# A nanobody against a DUF1905 protein, one side chain at a time

The starting design is a 122-residue nanobody, modelled against a DUF1905 domain-containing protein from Pseudomonadota.

Target sequence: MLTLSCGRTYTIDEKIRAEDWPDILLEQWSDERRRIPGWIQKPLACDFIAYAYAPSGRCFLLPVPALQRAWRHHGRRWIETYGRRSAYNPGYVSVSVPVPTEALMQAIVQAMVLN

Starting design: EVQVVESGGGLVQPGGSLRLSCAASGFTFSTDNFNMGWYRQAPGNQHERVAIIYARGGAIYPDSVKGRFTISRDNAKNTGYLQMNSLKSEDTAVYYCATDPDSDSDGPRKYWGQGTQVTVSS

Folding the sequences together gives this model.
């Protein structure tokens, strides 16, 4: 939970990468076989995602409405350009799209202008 | 065991070109779980990322090499490449290929080769 000096409160969900990467993994499917949507595609209770890289401590504060709107506008193109990555877990496979940080930030700015 | 071996370095004049190769073994390049990049390090400096290629061929470059360097791959040969054109003395460094064949949690570590020296000198 983040409280600003003006008294406003925001909820934050945290995601951490173990290595420094020039991209952000957007989770398309939490379980691809069962068609359970990943966090980029489902309603989230948080206002922001704090996306951090453990070695450098670099962190991006991503506004969820703009982030998910950017996915709706660009997600197909990003899949076609960057592909998808599977993560193998006990009993399920999650699927994410690695979007370069610069491309994602440009898309978020555009989404914040569109209503 | 996952291994990568760099080759193709050498001495070249400013303005010249080199093509580096990154031969991988212990895993197969795929369109699903592939992340390969080129990095460089000059004496006294930290590693600088100079190119990343993603599973479907999208690539990113820092401003210092954009327009001069091109990363590519040949999945059939399990080999990545870095085409370096318009080389400058500032490009002098040991060049490393690194790959991360799998991770949504970044559990597996990047695999690095021993490096190949590139020297740009008149």
């Amino acid at each position: 939970m983040l409280t600003l000096s003006c008294g406003r409160t925001y909820t934050i969900d945290e995601k951490i990468r173990a290595e420094d990467w020039p991209d952000i993994l957007l989770e398309q499917w939490s379980d691809e076989r069962r068609r359970i949507p990943g966090w980029i595609q489902k309603p989230l209770a948080c206002d922001f995602i704090a996306y951090a890289y453990a070695p450098s401590g670099r962190c991006f504060l991503l506004p969820v409405p703009a982030l998910q709107r950017a996915w709706r506008h660009h997600g197909r193109r990003w899949i076609e350009t960057y592909g998808r990555r599977s993560a193998y877990n006990p009993g399920y496979v999650s699927v994410s799209v690695p979007v370069p940080t610069e491309a994602l930030m440009q898309a978020i700015v555009q989404a914040m202008v569109l209503n | 065991e996952v291994q990568v071996v760099e080759s193709g370095g050498g001495l070249v004049q400013p303005g010249g070109s080199l093509r580096l190769s990154c031969a991988a073994s212990g895993f197969t390049f795929s369109t699903d779980n592939f992340n390969m990049g080129w990095y460089r390090q000059a004496p006294g400096n930290q590693h600088e990322r100079v190119a990343i290629i993603y599973a479907r061929g999208g690539a990113i470059y820092p401003d210092s090499v954009k327009g001069r360097f091109t990363i590519s791959r040949d999945n059939a040969k399990n080999t990545g490449y870095l085409q370096m054109n318009s080389l400058k003395s500032e490009d002098t460094a040991v060049y490393y290929c690194a790959t991360d064949p799998d991770s949504d949690s970044d559990g597996p570590r990047k695999y690095w080769g021993q490096g190949t020296q590139v020297t740009v000198s008149s």

All structures and binding outcomes here are computed, and none comes from a lab measurement. Residues are numbered sequentially along each chain, with no antibody numbering scheme.

At the start, the binder's CDR2 loop lies across target P22, Y82 and P100, with its Y54 hydrogen bonding to target D23. CDR1 reaches the backbone of target S86, CDR3 leans on target W21, and framework residue R49 meets target D20 and P22. Each trial makes one change to the working design, meaning the best variant so far.

## CDR2 and the end of the target helix

The first trial is R56N. The binder's arginine rests against target Y82 and G83, where a helix gives way to a loop. R56N is predicted to be strongly unfavorable for binding, so R56 stays. The variant cannot be placed on the target with confidence, leaving no contacts to interpret. Asparagine may lack the reach or the charge this site needs.

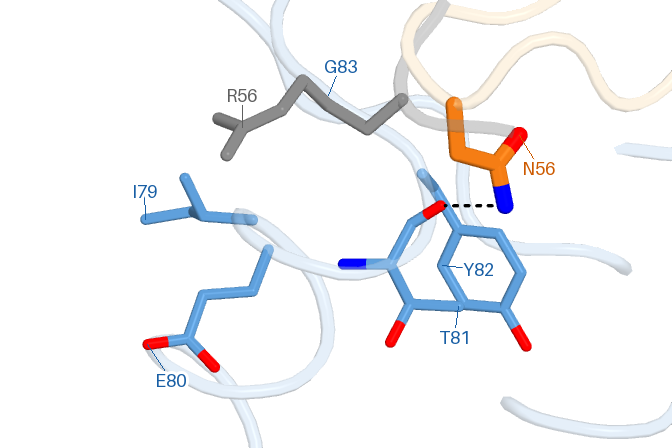
R56N beside target Y82 and G83, with the old side chain in gray, the new one in orange and target residues in blue. Each close-up shows one of several predicted models, with close polar atoms joined by dashes; the description keeps to bonds found in a majority of the models.

## Around target W21, P22 and R85

N35I changes a CDR1 asparagine that only grazes target W21 and R85. Predicted binding strength for this variant is far higher than for the working design. The isoleucine settles against both residues, and the backbone of binder D100 gains a hydrogen bond to target R85. A nonpolar side chain probably suits the tryptophan ring and the arginine's hydrocarbon stem better than an amide does. N35I is carried forward.

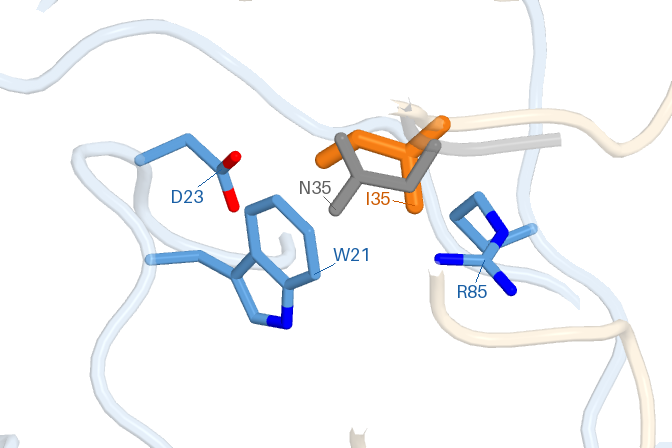
N35I with target W21, D23 and R85.

In CDR3, D100T replaces an aspartate that touches target W21 and holds target R85 through a salt bridge and a backbone hydrogen bond. What D100T does to modelled binding is strengthen it, and the change is kept. Threonine retains these contacts except for the salt bridge, which binder D102 takes over. Binder F29 also meets target Y88, while binder I52 slips away from target P22. A small, uncharged residue may be easier to bury beside the tryptophan.

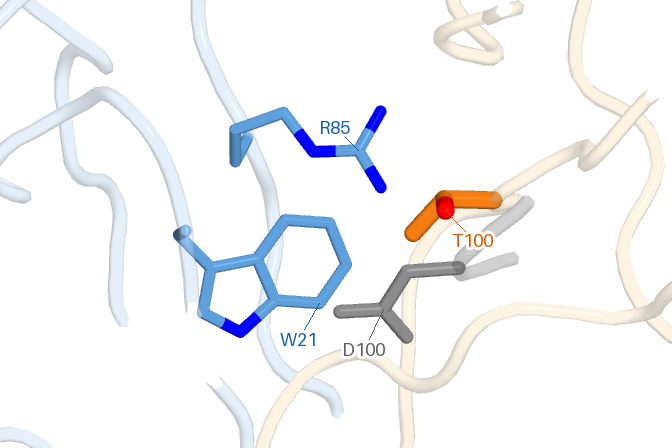
D100T shown with target W21 and R85.

I52W enlarges that CDR2 isoleucine, now only just in reach of target P22. With I52W in place, predicted binding rises. The new ring lies against both target W21 and P22, likely filling space that isoleucine leaves open. Target R85 gains a hydrogen bond from binder T100 and loses its links to binder N33 and D102. The working design now carries N35I/I52W/D100T.

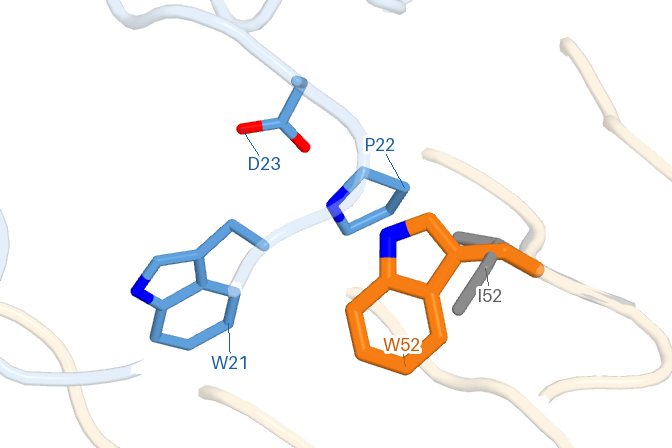
I52W alongside target W21, P22 and D23.

P101N replaces a CDR3 proline whose backbone hydrogen bonds to target R85. Next to the working design, the P101N variant is expected to bind the target worse, and it is set aside. Asparagine finds no lasting contact, and binder D102 lets go of target S86, although binder N33 gains a bond there. Proline's rigidity may help hold the loop in position.

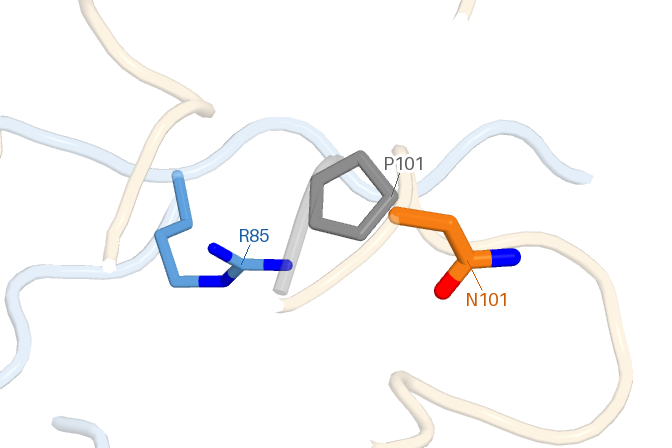
P101N and target R85.

## Where CDR2 and CDR3 meet the target

R56K returns to the binder arginine, which now lies along target E80, T81, Y82 and G83. In this binder, R56K does not appreciably alter predicted binding, and R56 remains. Lysine covers the same stretch. Taken with R56N, this suggests that a long, positively charged side chain matters more than arginine's particular tip.

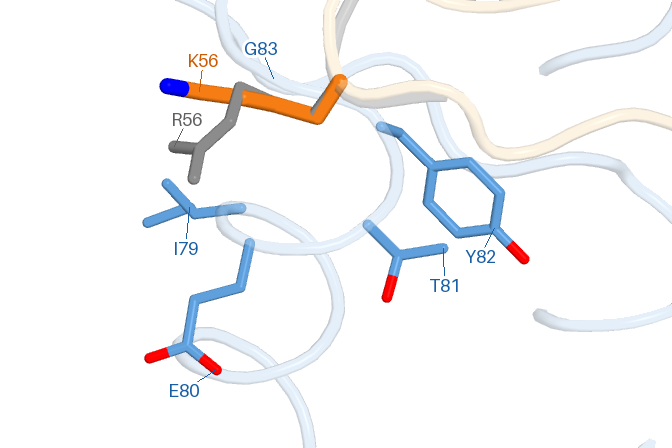
R56K with the target stretch from I79 to G83.

S103R changes a CDR3 serine that pairs, backbone to backbone, with S86 and Y88 of a target strand. The change is computed to be highly unfavorable for binding and is dropped. Arginine merely brushes target Y88, the pairing disappears, and binder D102 loses target S86. The larger side chain probably keeps the backbones from drawing close.

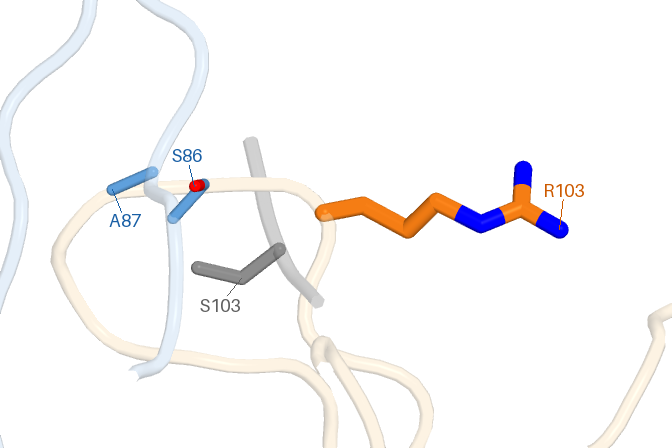
R103 in place of S103, near target S86 and A87.

R109W alters a CDR3 arginine at the fringe of target E19 and W21. Modelled binding strength for the R109W variant is much lower than for the working design, so R109 stays. The tryptophan does reach target W21, and binder S105 and D106 pick up target R17. However, binder T100 and P101 lose their hydrogen bonds to target R85, suggesting that the loop trades away more valuable contacts than it gains.

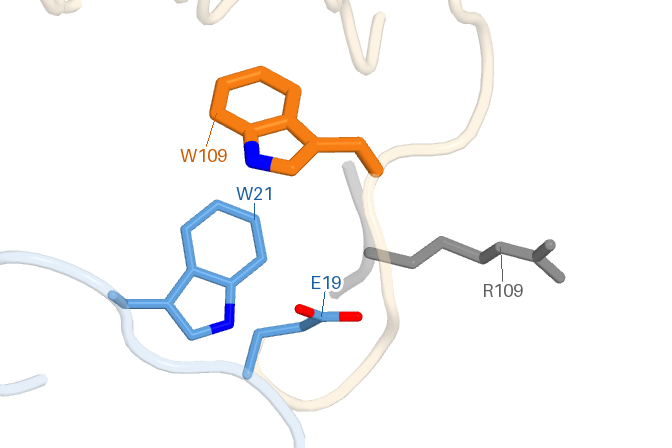
R109W with target E19 and W21.

I60W replaces a CDR2 isoleucine nestled against target P22 and P100. What I60W does to predicted binding is weaken it sharply, and it is not kept. The tryptophan touches only target P22, the nanobody shifts on the target, and binder W52 loses its own contact with that proline. The ring is probably too bulky for this spot.

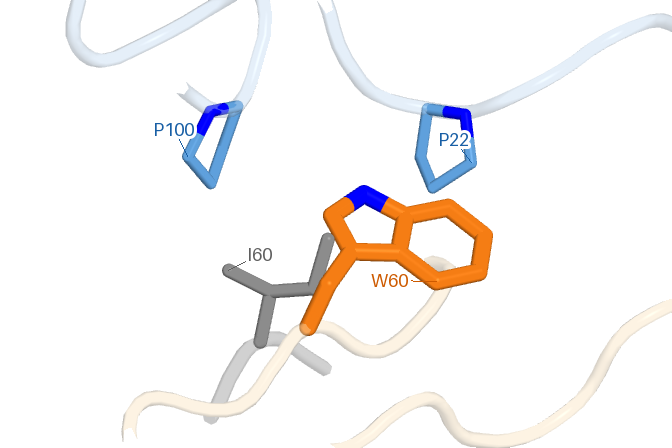
I60W beside target prolines P22 and P100.

## The W21 and R85 patch and the neighboring strand

T100Y changes the binder threonine that touches target W21 and R85 and hydrogen bonds to the latter. With T100Y in place, computed binding falls steeply, so T100 stays. Tyrosine keeps target W21 but loses R85, and binder D102 comes away from target S86. Of the residues tried here, threonine seems to fit best because it is both compact and uncharged.

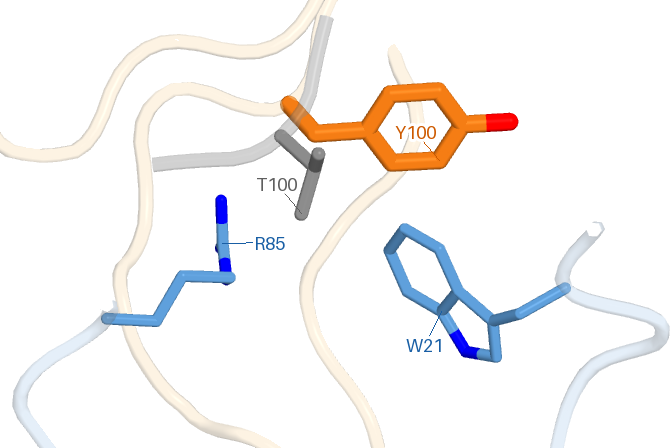
T100Y next to target W21 and R85.

K110L replaces a CDR3 lysine that lies against target W21, hydrogen bonds to the backbone of target D20, and holds target E19 by a salt bridge and through its own backbone. Next to the working design, this variant is predicted to bind far worse and is discarded. Leucine preserves only the contact with target W21. It can mimic lysine's hydrocarbon stem, but this acidic loop likely needs the charged tip too.

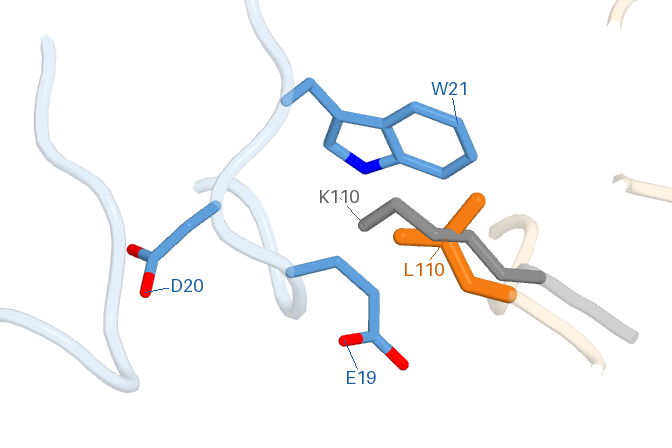
K110L with target E19, D20 and W21.

I35L swaps the CDR1 isoleucine, now resting on target R85, for its isomer. In this binder, I35L reduces predicted binding, and I35 is retained. Leucine still touches target R85, but binder T100 loses its hydrogen bond to that residue and binder F29 leaves target Y88. Being nonpolar is apparently not enough, and where the side chain branches may matter as well.

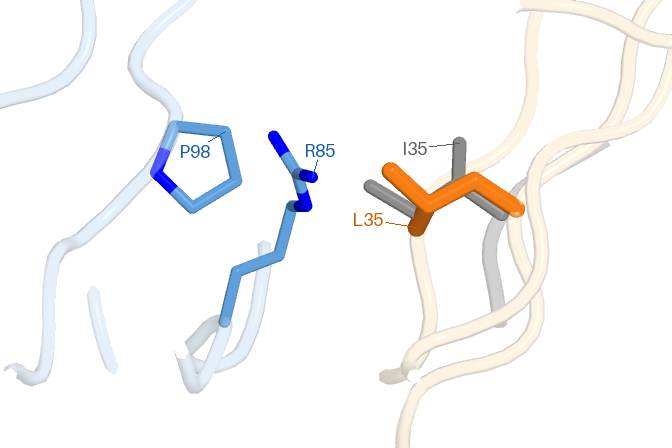
I35L near target R85 and P98.

D104N removes the charge from a CDR3 aspartate that skims target A87 and Y88. The change is predicted to be roughly neutral for binding and is not adopted. Asparagine stays just as peripheral, which may be why its lack of charge matters little. Contacts gained elsewhere, including a salt bridge from binder D102 to target R85, bring no clear benefit.

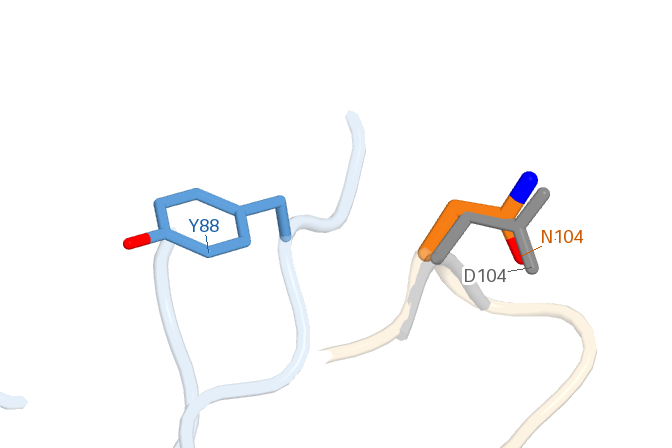
D104N beside target Y88.

W52V shrinks the CDR2 tryptophan that covers target W21 and P22. Expected binding strength for this variant is far lower than for the working design, so W52 stays. Valine hardly reaches target P22, and binder F29 and S103 lose contacts with target Y88. As with isoleucine earlier, a smaller side chain seems unable to span the gap.

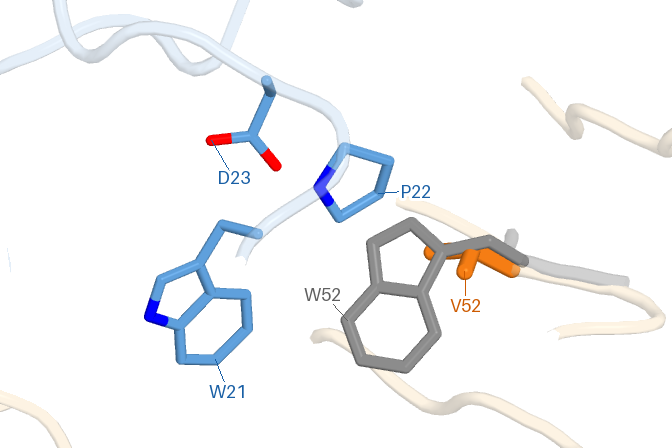
W52V with target W21, P22 and D23.

## CDR3 and CDR1 along the target strands

D104W puts a large ring in place of the binder aspartate at the edge of target A87 and Y88. What D104W does to predicted binding is leave it about as is, and D104 remains. Tryptophan contacts target L25, R85 and A87, and its backbone pairs with target S86 and Y88. Meanwhile binder S103 loses its bond to target S86 and binder D102 leaves target Y88, so gains and losses may cancel.

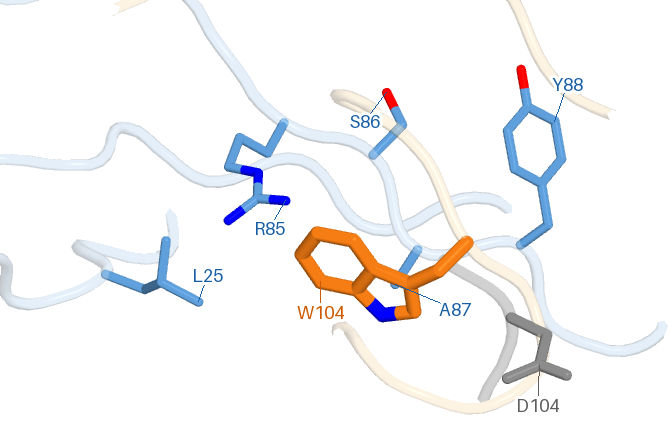
D104W among target L25, R85, S86, A87 and Y88.

P108D replaces a CDR3 proline that sits against target W21 and R85. With P108D in place, modelled binding stays about level, and the working design is unchanged. Aspartate keeps the contact with target W21 and forms salt bridges to target R17 and R85. The cost of stripping water from those charges, or of loosening the loop, may offset their attraction.

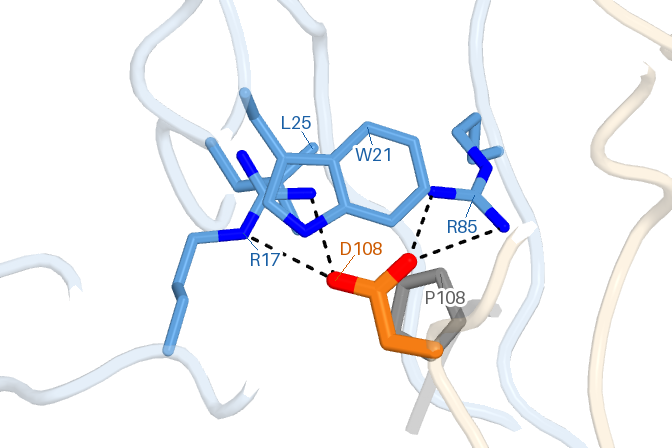
P108D with target R17, W21, L25 and R85.

S103T adds a methyl group to the binder serine whose backbone pairs with target S86 and Y88. Next to the working design, the S103T variant is predicted to bind worse, so serine stays. The backbone bonds survive, and the contacts do not explain the drop. Together with S103R, it hints that this position has little tolerance for added bulk.

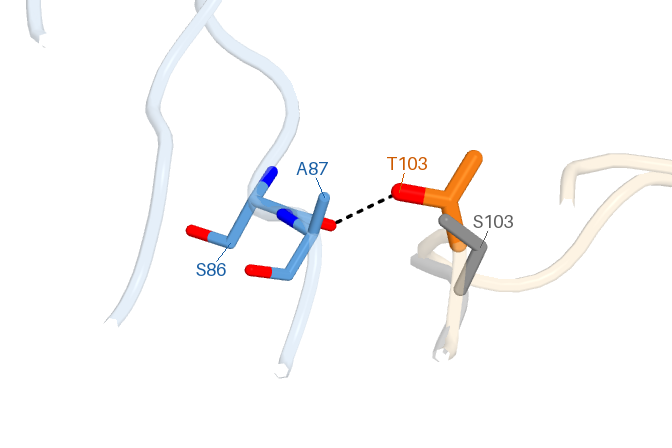
S103T near target S86 and A87.

F29Y adds a hydroxyl to the CDR1 phenylalanine that leans on target Y88. In this binder, F29Y makes no clear difference to computed binding, and F29 is kept. Tyrosine makes the same contact, and binder K110 settles against target E19. The aromatic ring, which both residues share, probably does the work.

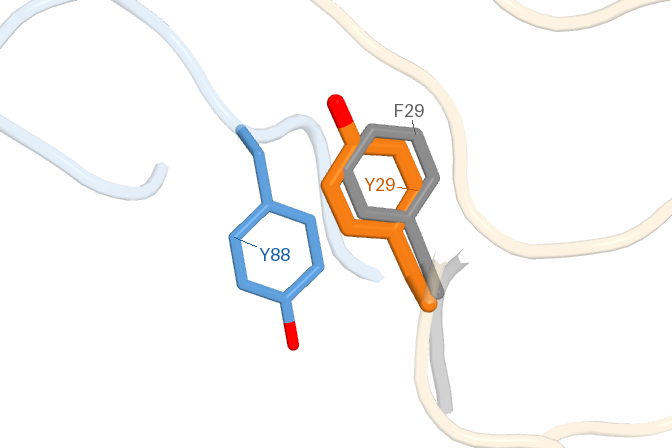
F29Y beside target Y88.

## The interface as a whole

The best design overall is N35I/I52W/D100T. Its interface is modelled with confidence, and it is predicted to bind far better than the start.

Final design: EVQVVESGGGLVQPGGSLRLSCAASGFTFSTDNFIMGWYRQAPGNQHERVAWIYARGGAIYPDSVKGRFTISRDNAKNTGYLQMNSLKSEDTAVYYCATTPDSDSDGPRKYWGQGTQVTVSS

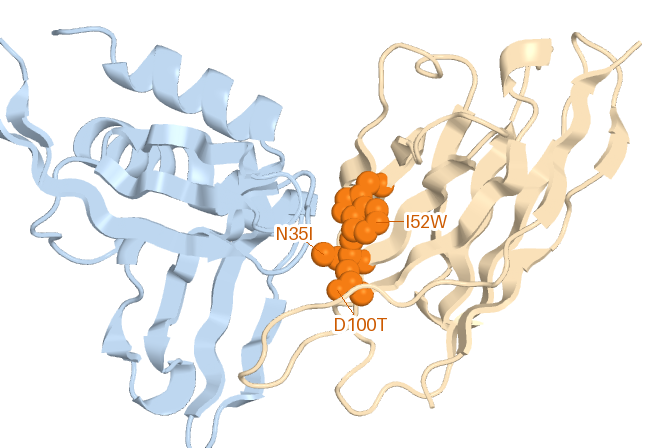
The final complex, with the target in pale blue, the binder in pale orange and the side chains changed by N35I/I52W/D100T as orange spheres.

The predictions favor a binder that fits closely around target W21, P22 and R85. That means isoleucine at binder position 35, a broad aromatic ring at 52, and a compact, uncharged hydrogen bonder such as threonine at 100. Nearby, they favor lysine at 110 for the target's acidic loop, isoleucine at 60 against the target prolines, and a long, positive side chain at 56 by the helix end. Binder Y54 and G58 also hold the target, though no trial tests them.

Along the target strand from R85 to Y88, the predictions favor preserving CDR3's backbone hydrogen bonds, with proline at binder position 101 and serine at 103. Positions 29, 104 and 108 accept the changes tried without gaining from them. The changes to avoid are large rings at 60, 100 and 109, extra bulk at 103, shorter side chains at 52 and 56, and loss of the charge at 110. Many of these disturb contacts well beyond the changed residue, so a new side chain has to suit its own patch of the target while leaving the rest of the interface seated.